Researcher: The target is an EF-hand domain-containing protein from the grass family, Poaceae, possibly just one domain of it. The binder is a 73-residue minibinder.

Target sequence: MAAAPGRPVTVDFEALSYISSLVEAFQAFDSDNDGLVTAPELRGLLASLGLDKSEAEARDMLARADADRDGRLSVEELLDVMNAGELGLGALGELLQSALPALEAAGGALVGADELARAIGAVGGASAEDCAAIVECLDGDGDGAITIEEFRFMADLL

Starting binder: SAEEIRRLMRKEREEAMETAREAAAVDRRIRRRRAAGEDDDELEEDEKKFEKLMDELLGIIAIYLYLYYQLNN

Structure prediction before any mutation:
């Protein structure tokens, strides 16, 4: 059933809105994209919660969340740990990824409801109404569009 | 128990949802005000609110990572 052609992808818009808000907040917070949480920061946060951990223990905790080289946790790694894939958005992610070639070929810097519906119409799997709702979830400011780069990031993240 | 840890992780994830939504809303307001050329006490208040919400969100994430570590050890 998950691989059945011609069936629309069912979108959990509450889950999508959550992921979009989390990404937006963290990207605004980590504007130089150097990682969200370091071992010293995690240690400090745990200490404020009454959990006295060493920096080495905090580093090990981050490593288990797939934060490798320098002990920093990326937005992508954080969302993986928080079970973003278990929110049921994987099929949507694949659909959005399949739409990317058409969106990129169109050459626009922005993805709106019409652009997405046109791209999805070429591959199928979502209604024009769902495309509008998807863009609405991803467009936090409600200006009707997101950048192609934001779209690509979200498609790859899901 | 593993089941109790997973329940707590679910609770923390739900709290992260609420806090992230609020932080994103404040960030959008900050961006709108900066684009309008505002540089006043209301913008400064929003910036402080965003920082407070992000501190709360990071605390929730720290608890989540701690529980995740407990579940996988």
């Amino acid at each position: 059933m998950a691989a059945a052609p011609g069936r629309p992808v069912t979108v959990d818009f509450e889950a999508l809105s959550y992921i979009s808000s989390l990404v937006e907040a963290f990207q605004a917070f980590d504007s130089d994209n150097d990682g969200l949480v370091t071992a010293p920061e995690l240690r400090g946060l745990l200490a404020s919660l009454g959990l006295d951990k060493s920096e080495a223990e905090a580093r090990d905790m981050l490593a288990r969340a797939d934060a490798d080289r320098d002990g920093r946790l990326s937005v992508e790694e954080l969302l993986d740990v928080m079970n973003a894939g278990e929110l049921g958005l994987g099929a949507l992610g694949e659909l959005l990824q399949s739409a990317l070639p058409a969106l990129e070929a169109a050459g626009g810097a922005l993805v709106g409801a019409d652009e997405l519906a046109r791209a999805i119409g070429a591959v199928g799997g979502a209604s024009a109404e769902d495309c509008a709702a998807i863009v609405e979830c991803l467009d936090g400011d409600g200006d009707g569009a997101i950048t192609i780069e934001e779209f690509r990031f979200m498609a790859d993240l899901l | 128990s593993a089941e109790e840890i997973r329940r707590l992780m679910r609770k923390e994830r739900e709290e992260a949802m609420e806090t992230a939504r609020e932080a994103a809303a404040v960030d959008r307001r900050i961006r709108r005000r900066r684009a309008a050329g505002e540089d006043d006490d209301e913008l400064e208040e929003d910036e402080k609110k965003f920082e407070k919400l992000m501190d709360e969100l990071l605390g929730i994430i720290a608890i989540y990572l701690y529980l995740y570590y407990q579940l996988n050890n």

What is the site like?

Modeller: It is mostly helical, with hydrophobic target residues such as L22, F26, L45 and M82 alongside charged ones such as E24 and D141. Both binder helices lie against it. Every structure and binding effect we discuss is computed, not measured.

Researcher: The first candidate changes the binder's first helix: A to L at position 24 and R to Y at position 31. A24 rests against target S21 and E24, while R31 forms salt bridges with target E24 and D141. Does this improve or worsen predicted binding?

Modeller: It worsens it. No reliable pose emerges, so the new contacts are unknown. Leucine may crowd a tight spot, and tyrosine lacks the charge for those bridges.

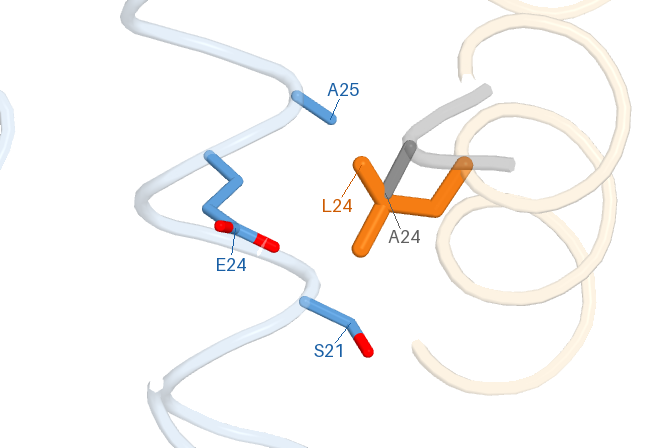
A to L at position 24 near target S21, E24 and A25, with the old side chain gray, the new one orange and target residues blue. The close-ups each come from a single predicted structure, whose polar contacts are dashed; the discussion ignores those that don't recur across predictions.

Researcher: In the second helix, take L to V at position 65 and Y to N at position 66. L65 touches target L42 and L73, and Y66 touches target L51 and K53. Is the predicted effect on affinity positive, negative or null?

Modeller: Negative. The binder's placement is uncertain, but both replacements are smaller and probably cover less hydrophobic surface.

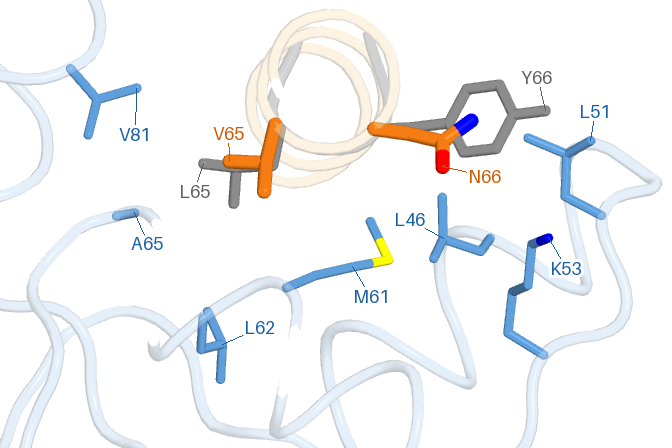
L to V at position 65 and Y to N at position 66, overlaid on the earlier pose near target L51, K53 and M61.

Researcher: Binder A20 and L57 contact target L22 and F26, respectively. Describe the change from A to Q at position 20 with L to H at position 57.

Modeller: Predicted affinity falls sharply. There is no dependable structure, though larger or more polar groups plausibly suit these nonpolar contacts poorly.

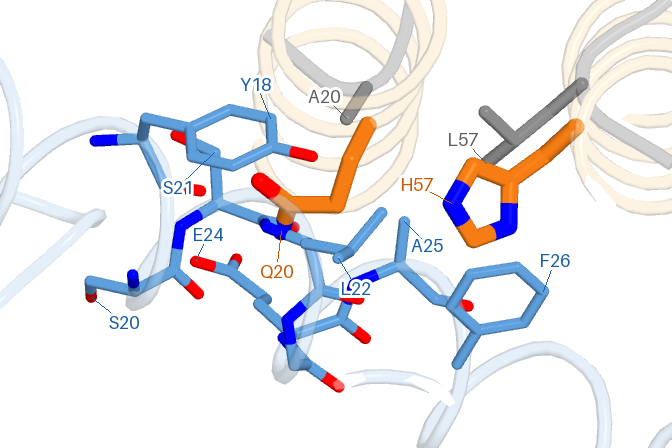
A to Q at position 20 and L to H at position 57, overlaid on the earlier pose near target L22 and F26.

Researcher: Consider E to L at position 14 and D to A at position 27. Binder E14 has no consistent target contact, and D27 lies near target E24. Is binding expected to improve or worsen?

Modeller: To improve, and this becomes the working design. Binder L14 also lacks a consistent partner, A27 grazes target A28, and binder Y68 loses contact with target R64. Removing repulsion between two acidic side chains is a likely reason, although neither substitution is tested alone.

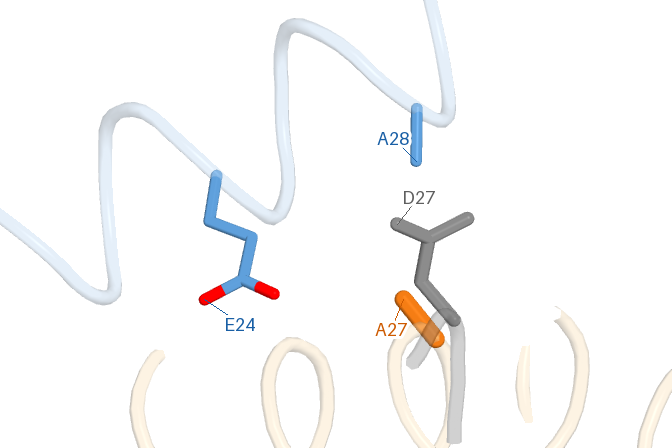
D to A at position 27, with target E24 and A28.

Researcher: Binder R13 now forms a salt bridge with target E86, and A24 still meets target S21 and E24. What is the effect of R to D at position 13 with A to L at position 24?

Modeller: Strongly negative for predicted affinity, with no trustworthy pose. Aspartate could repel target E86, and leucine may again be too bulky.

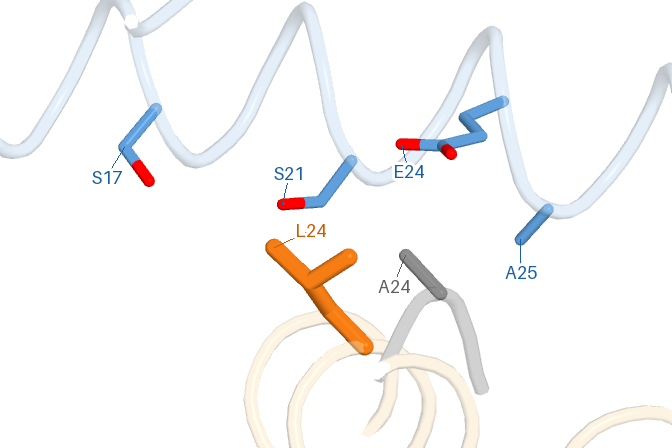
A to L at position 24, with target S17, S21, E24 and A25.

Researcher: How does affinity change with A to W at position 20 and R to D at position 28? A20 touches target L22, while R28 lies against target G140 and pairs with target E24.

Modeller: Predicted affinity drops steeply. The geometry is unresolved, but tryptophan may not fit, and aspartate would put a negative charge near target E24.

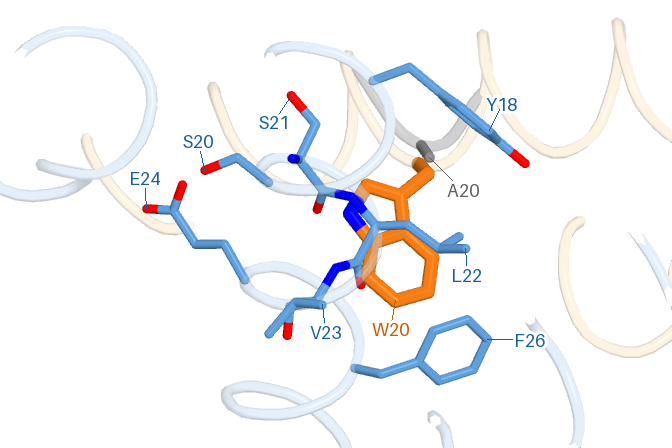
A to W at position 20, overlaid on the earlier pose near target Y18, S21 and L22.

Researcher: Take R to A at position 28 and L to G at position 58. R28 bridges to target E24, and L58 nestles among target F26, F29 and L45. Is predicted binding better or worse?

Modeller: Much worse, and no pose is convincing. The pair presumably sacrifices a salt bridge and hydrophobic packing, and glycine can also destabilize a helix.

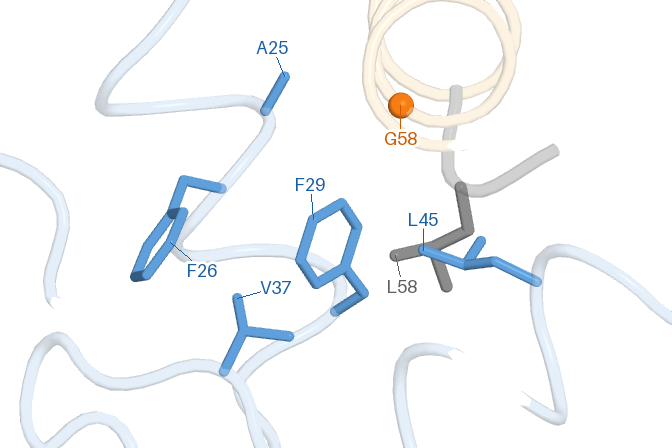
L to G at position 58, with target F26, F29 and L45.

Researcher: Binder F50 touches target A28 and F29, and I61 touches target F26 and L78. Is the modelled effect of F to I at position 50 with I to W at position 61 positive, negative or null?

Modeller: Strongly negative. Without a reliable structure, I can only infer that shape matters: both replacements are hydrophobic, but isoleucine may leave a gap and tryptophan may overfill its space.

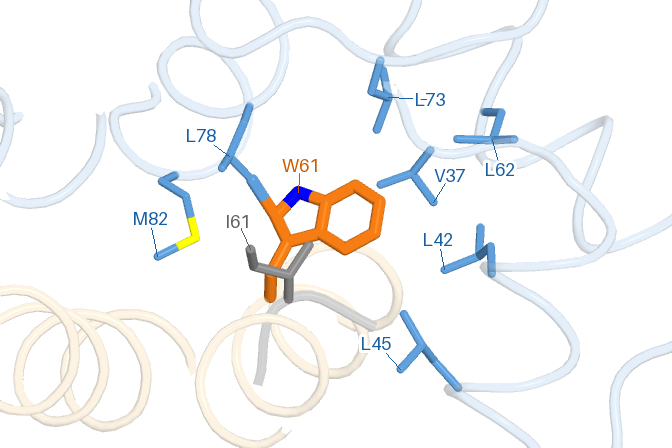
I to W at position 61, with target L42, L45, L73 and L78.

Researcher: Describe the change from R to S at position 13 and A to M at position 20. R13 pairs with target E86, and A20 sits against target L22.

Modeller: Predicted affinity falls a long way, and the binding arrangement is unclear. Serine cannot keep the salt bridge, and methionine may need more room than is available.

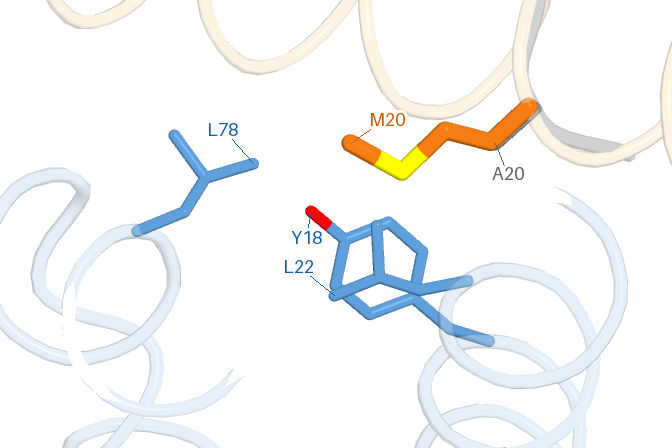
A to M at position 20, with target Y18, L22 and L78.

Researcher: Next are M to F at position 17 and Y to F at position 64. M17 touches target Y18. Y64 contacts target V81 and M82, hydrogen bonding to the latter's backbone. Does predicted binding improve or worsen?

Modeller: It improves greatly, and both substitutions join the working design. F17 reaches target Y18, I19, L22, M82 and L87, while F64 keeps its packing without the hydrogen bond. Binder R13 gains contacts with target M82 and N83, and binder L14 with target Y18, though binder Y66 leaves target M61. The F17 ring plausibly fills a hydrophobic pocket, but the gain belongs to the pair.

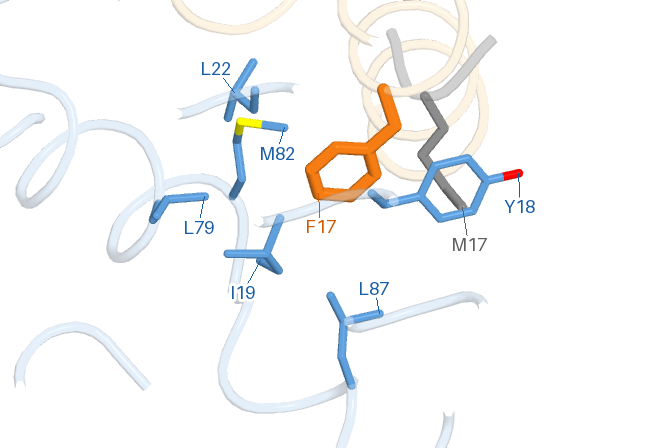
M to F at position 17, with target Y18, I19, L22, M82 and L87.

Researcher: With F17 in that pocket, binder Y69 contacts target D60, M61 and R64, hydrogen bonding to D60. What effect is predicted for F to K at position 17 with Y to F at position 69?

Modeller: A strongly negative one. K17 bridges to target E14 but retains only Y18 of the pocket, and F69 loses target D60. The new salt bridge apparently cannot repay the lost packing and hydrogen bonding.

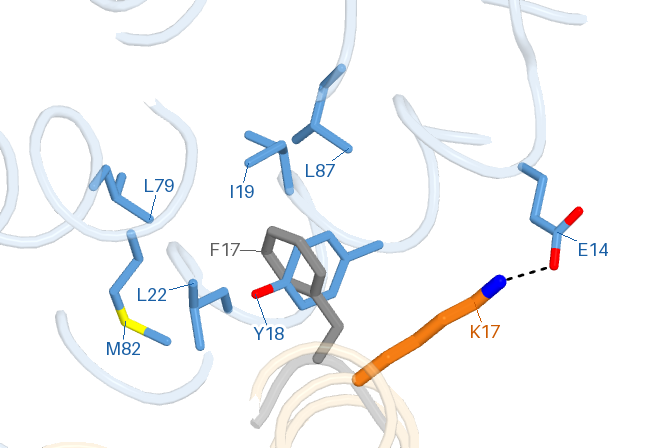
F to K at position 17, with target E14, Y18 and L22.

Researcher: Binder E18 only brushes target Y18, and L65 meets target L42 and L73. How does affinity respond to E to Y at position 18 with L to I at position 65?

Modeller: Predicted affinity falls sharply. The new tyrosine also just brushes target Y18, which loses its contact with binder R21. I65 keeps both partners and adds target M61. These contacts do not explain so large a drop.

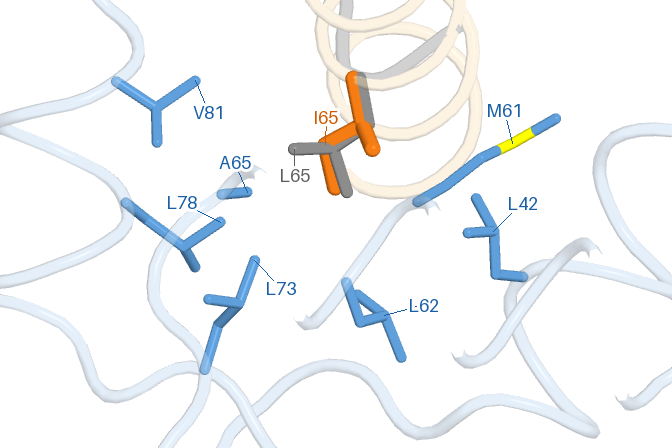
L to I at position 65, with target L42, M61 and L73.

Researcher: Take F to Y at position 50 and Y to T at position 69. F50 lies on target A28 and F29, and Y69 on target D60, M61 and R64. Does this help or hurt predicted binding?

Modeller: It hurts badly. The pose shifts, with Y50 touching target D141 and hydrogen bonding to target E24. T69 loses target D60, and binder R13 loses its bridge to target E86. The added hydroxyl and the shorter threonine may together unseat the binder.

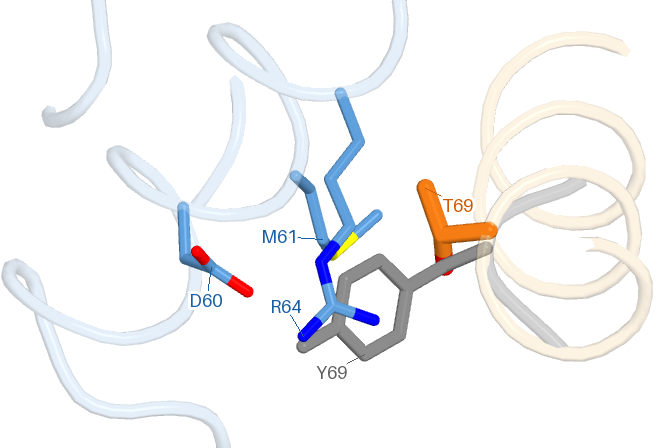
Y to T at position 69, with target D60, M61 and R64.

Researcher: Binder I61 contacts target F26 and L78, and A62 contacts target L45. Is the computed effect of I to W at position 61 with A to W at position 62 positive, negative or null?

Modeller: Strongly negative. W62 reaches target V37, L42 and L45, but W61 keeps only target L78. Binder I63 and Y66 lose target L49 and K53, respectively. Two large rings may prop the surfaces apart.

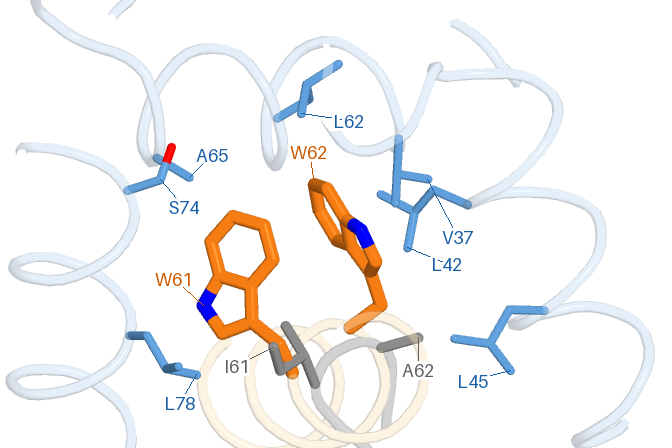
I to W at position 61 and A to W at position 62, with target V37, L42, L45 and L78.

Researcher: Describe the change from R to K at position 31 and R to L at position 32. R31 bridges to target E24 and D141, while R32 skims target G140 and D141.

Modeller: Predicted affinity holds roughly steady, and the working design stays. K31 keeps the bridge to target D141 only, and L32 has no lasting contact. A positive charge may suffice at position 31, while position 32 seems peripheral.

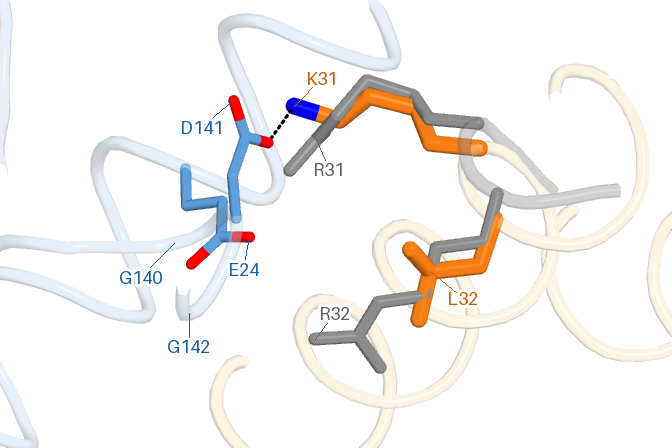
R to K at position 31 and R to L at position 32, with target E24, G140 and D141.

Researcher: Does A to I at position 20 with L to K at position 58 improve or worsen predicted binding? A20 meets target L22, and L58 meets target F26, F29 and L45.

Modeller: It worsens it greatly. I20 adds target Y18 and S21, but binder F17 loses target I19. K58 gains a salt bridge with target E41 and loses target F26. Crowding beside the pocket and a charge among hydrophobic residues could both contribute.

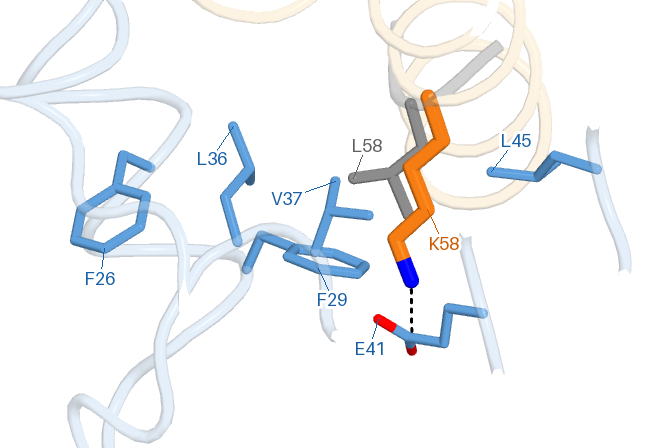
L to K at position 58, with target F26, F29, E41 and L45.

Researcher: Consider F to K at position 17 with F to Y at position 64. F17 occupies its pocket, and F64 rests on target V81 and M82. Which way does the predicted effect go?

Modeller: It is strongly negative. Y64 regains the hydrogen bond to target M82's backbone, while K17 again touches only target E14 and Y18. Both candidates with K17 suggest that vacating the pocket is costly.

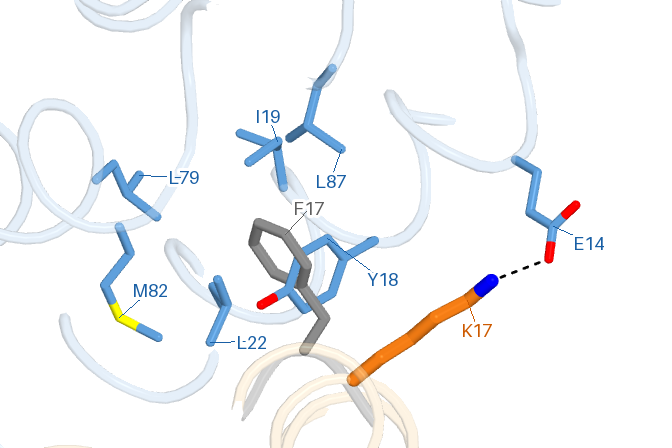
F to K at position 17, with target E14, Y18, M82 and L87.

Researcher: Which design is best overall?

Modeller: The one carrying E to L at position 14, M to F at position 17, D to A at position 27 and Y to F at position 64. Its predicted binding is far better than the starting design's, and its interface is modelled with confidence.

Final binder: SAEEIRRLMRKERLEAFETAREAAAVARRIRRRRAAGEDDDELEEDEKKFEKLMDELLGIIAIFLYLYYQLNN

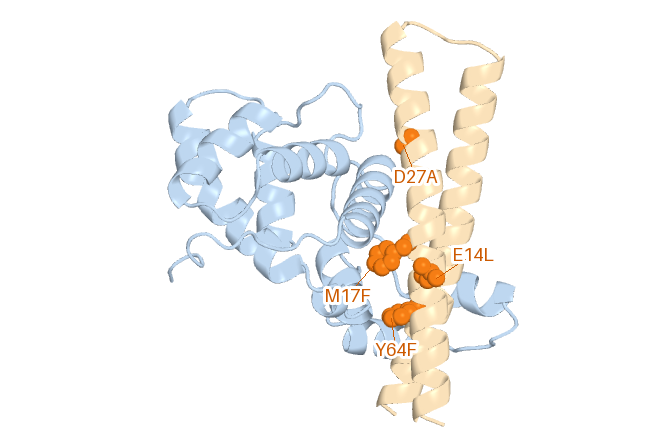
The final complex, with the target pale blue, the binder pale orange and side chains that differ from the start as orange spheres.

Researcher: What does this target want from a binder?

Modeller: Substitutions come in pairs here, so individual preferences are inferences. On the binder's first helix, the predictions favor phenylalanine at position 17 and small residues at 20 and 24. They favor positive charges at 13, facing target E86, and at 28 and 31, near target E24 and D141, with a neutral residue at 27.

On the second helix, they favor closely fitting nonpolar side chains: binder F50, L57, L58, I61, A62, F64 and L65, followed by tyrosines at 66 and 69. They disfavor acidic groups facing the target's acids, lysine at 17 or 58, and extra bulk at 20, 24, 61 or 62, even where it adds contacts.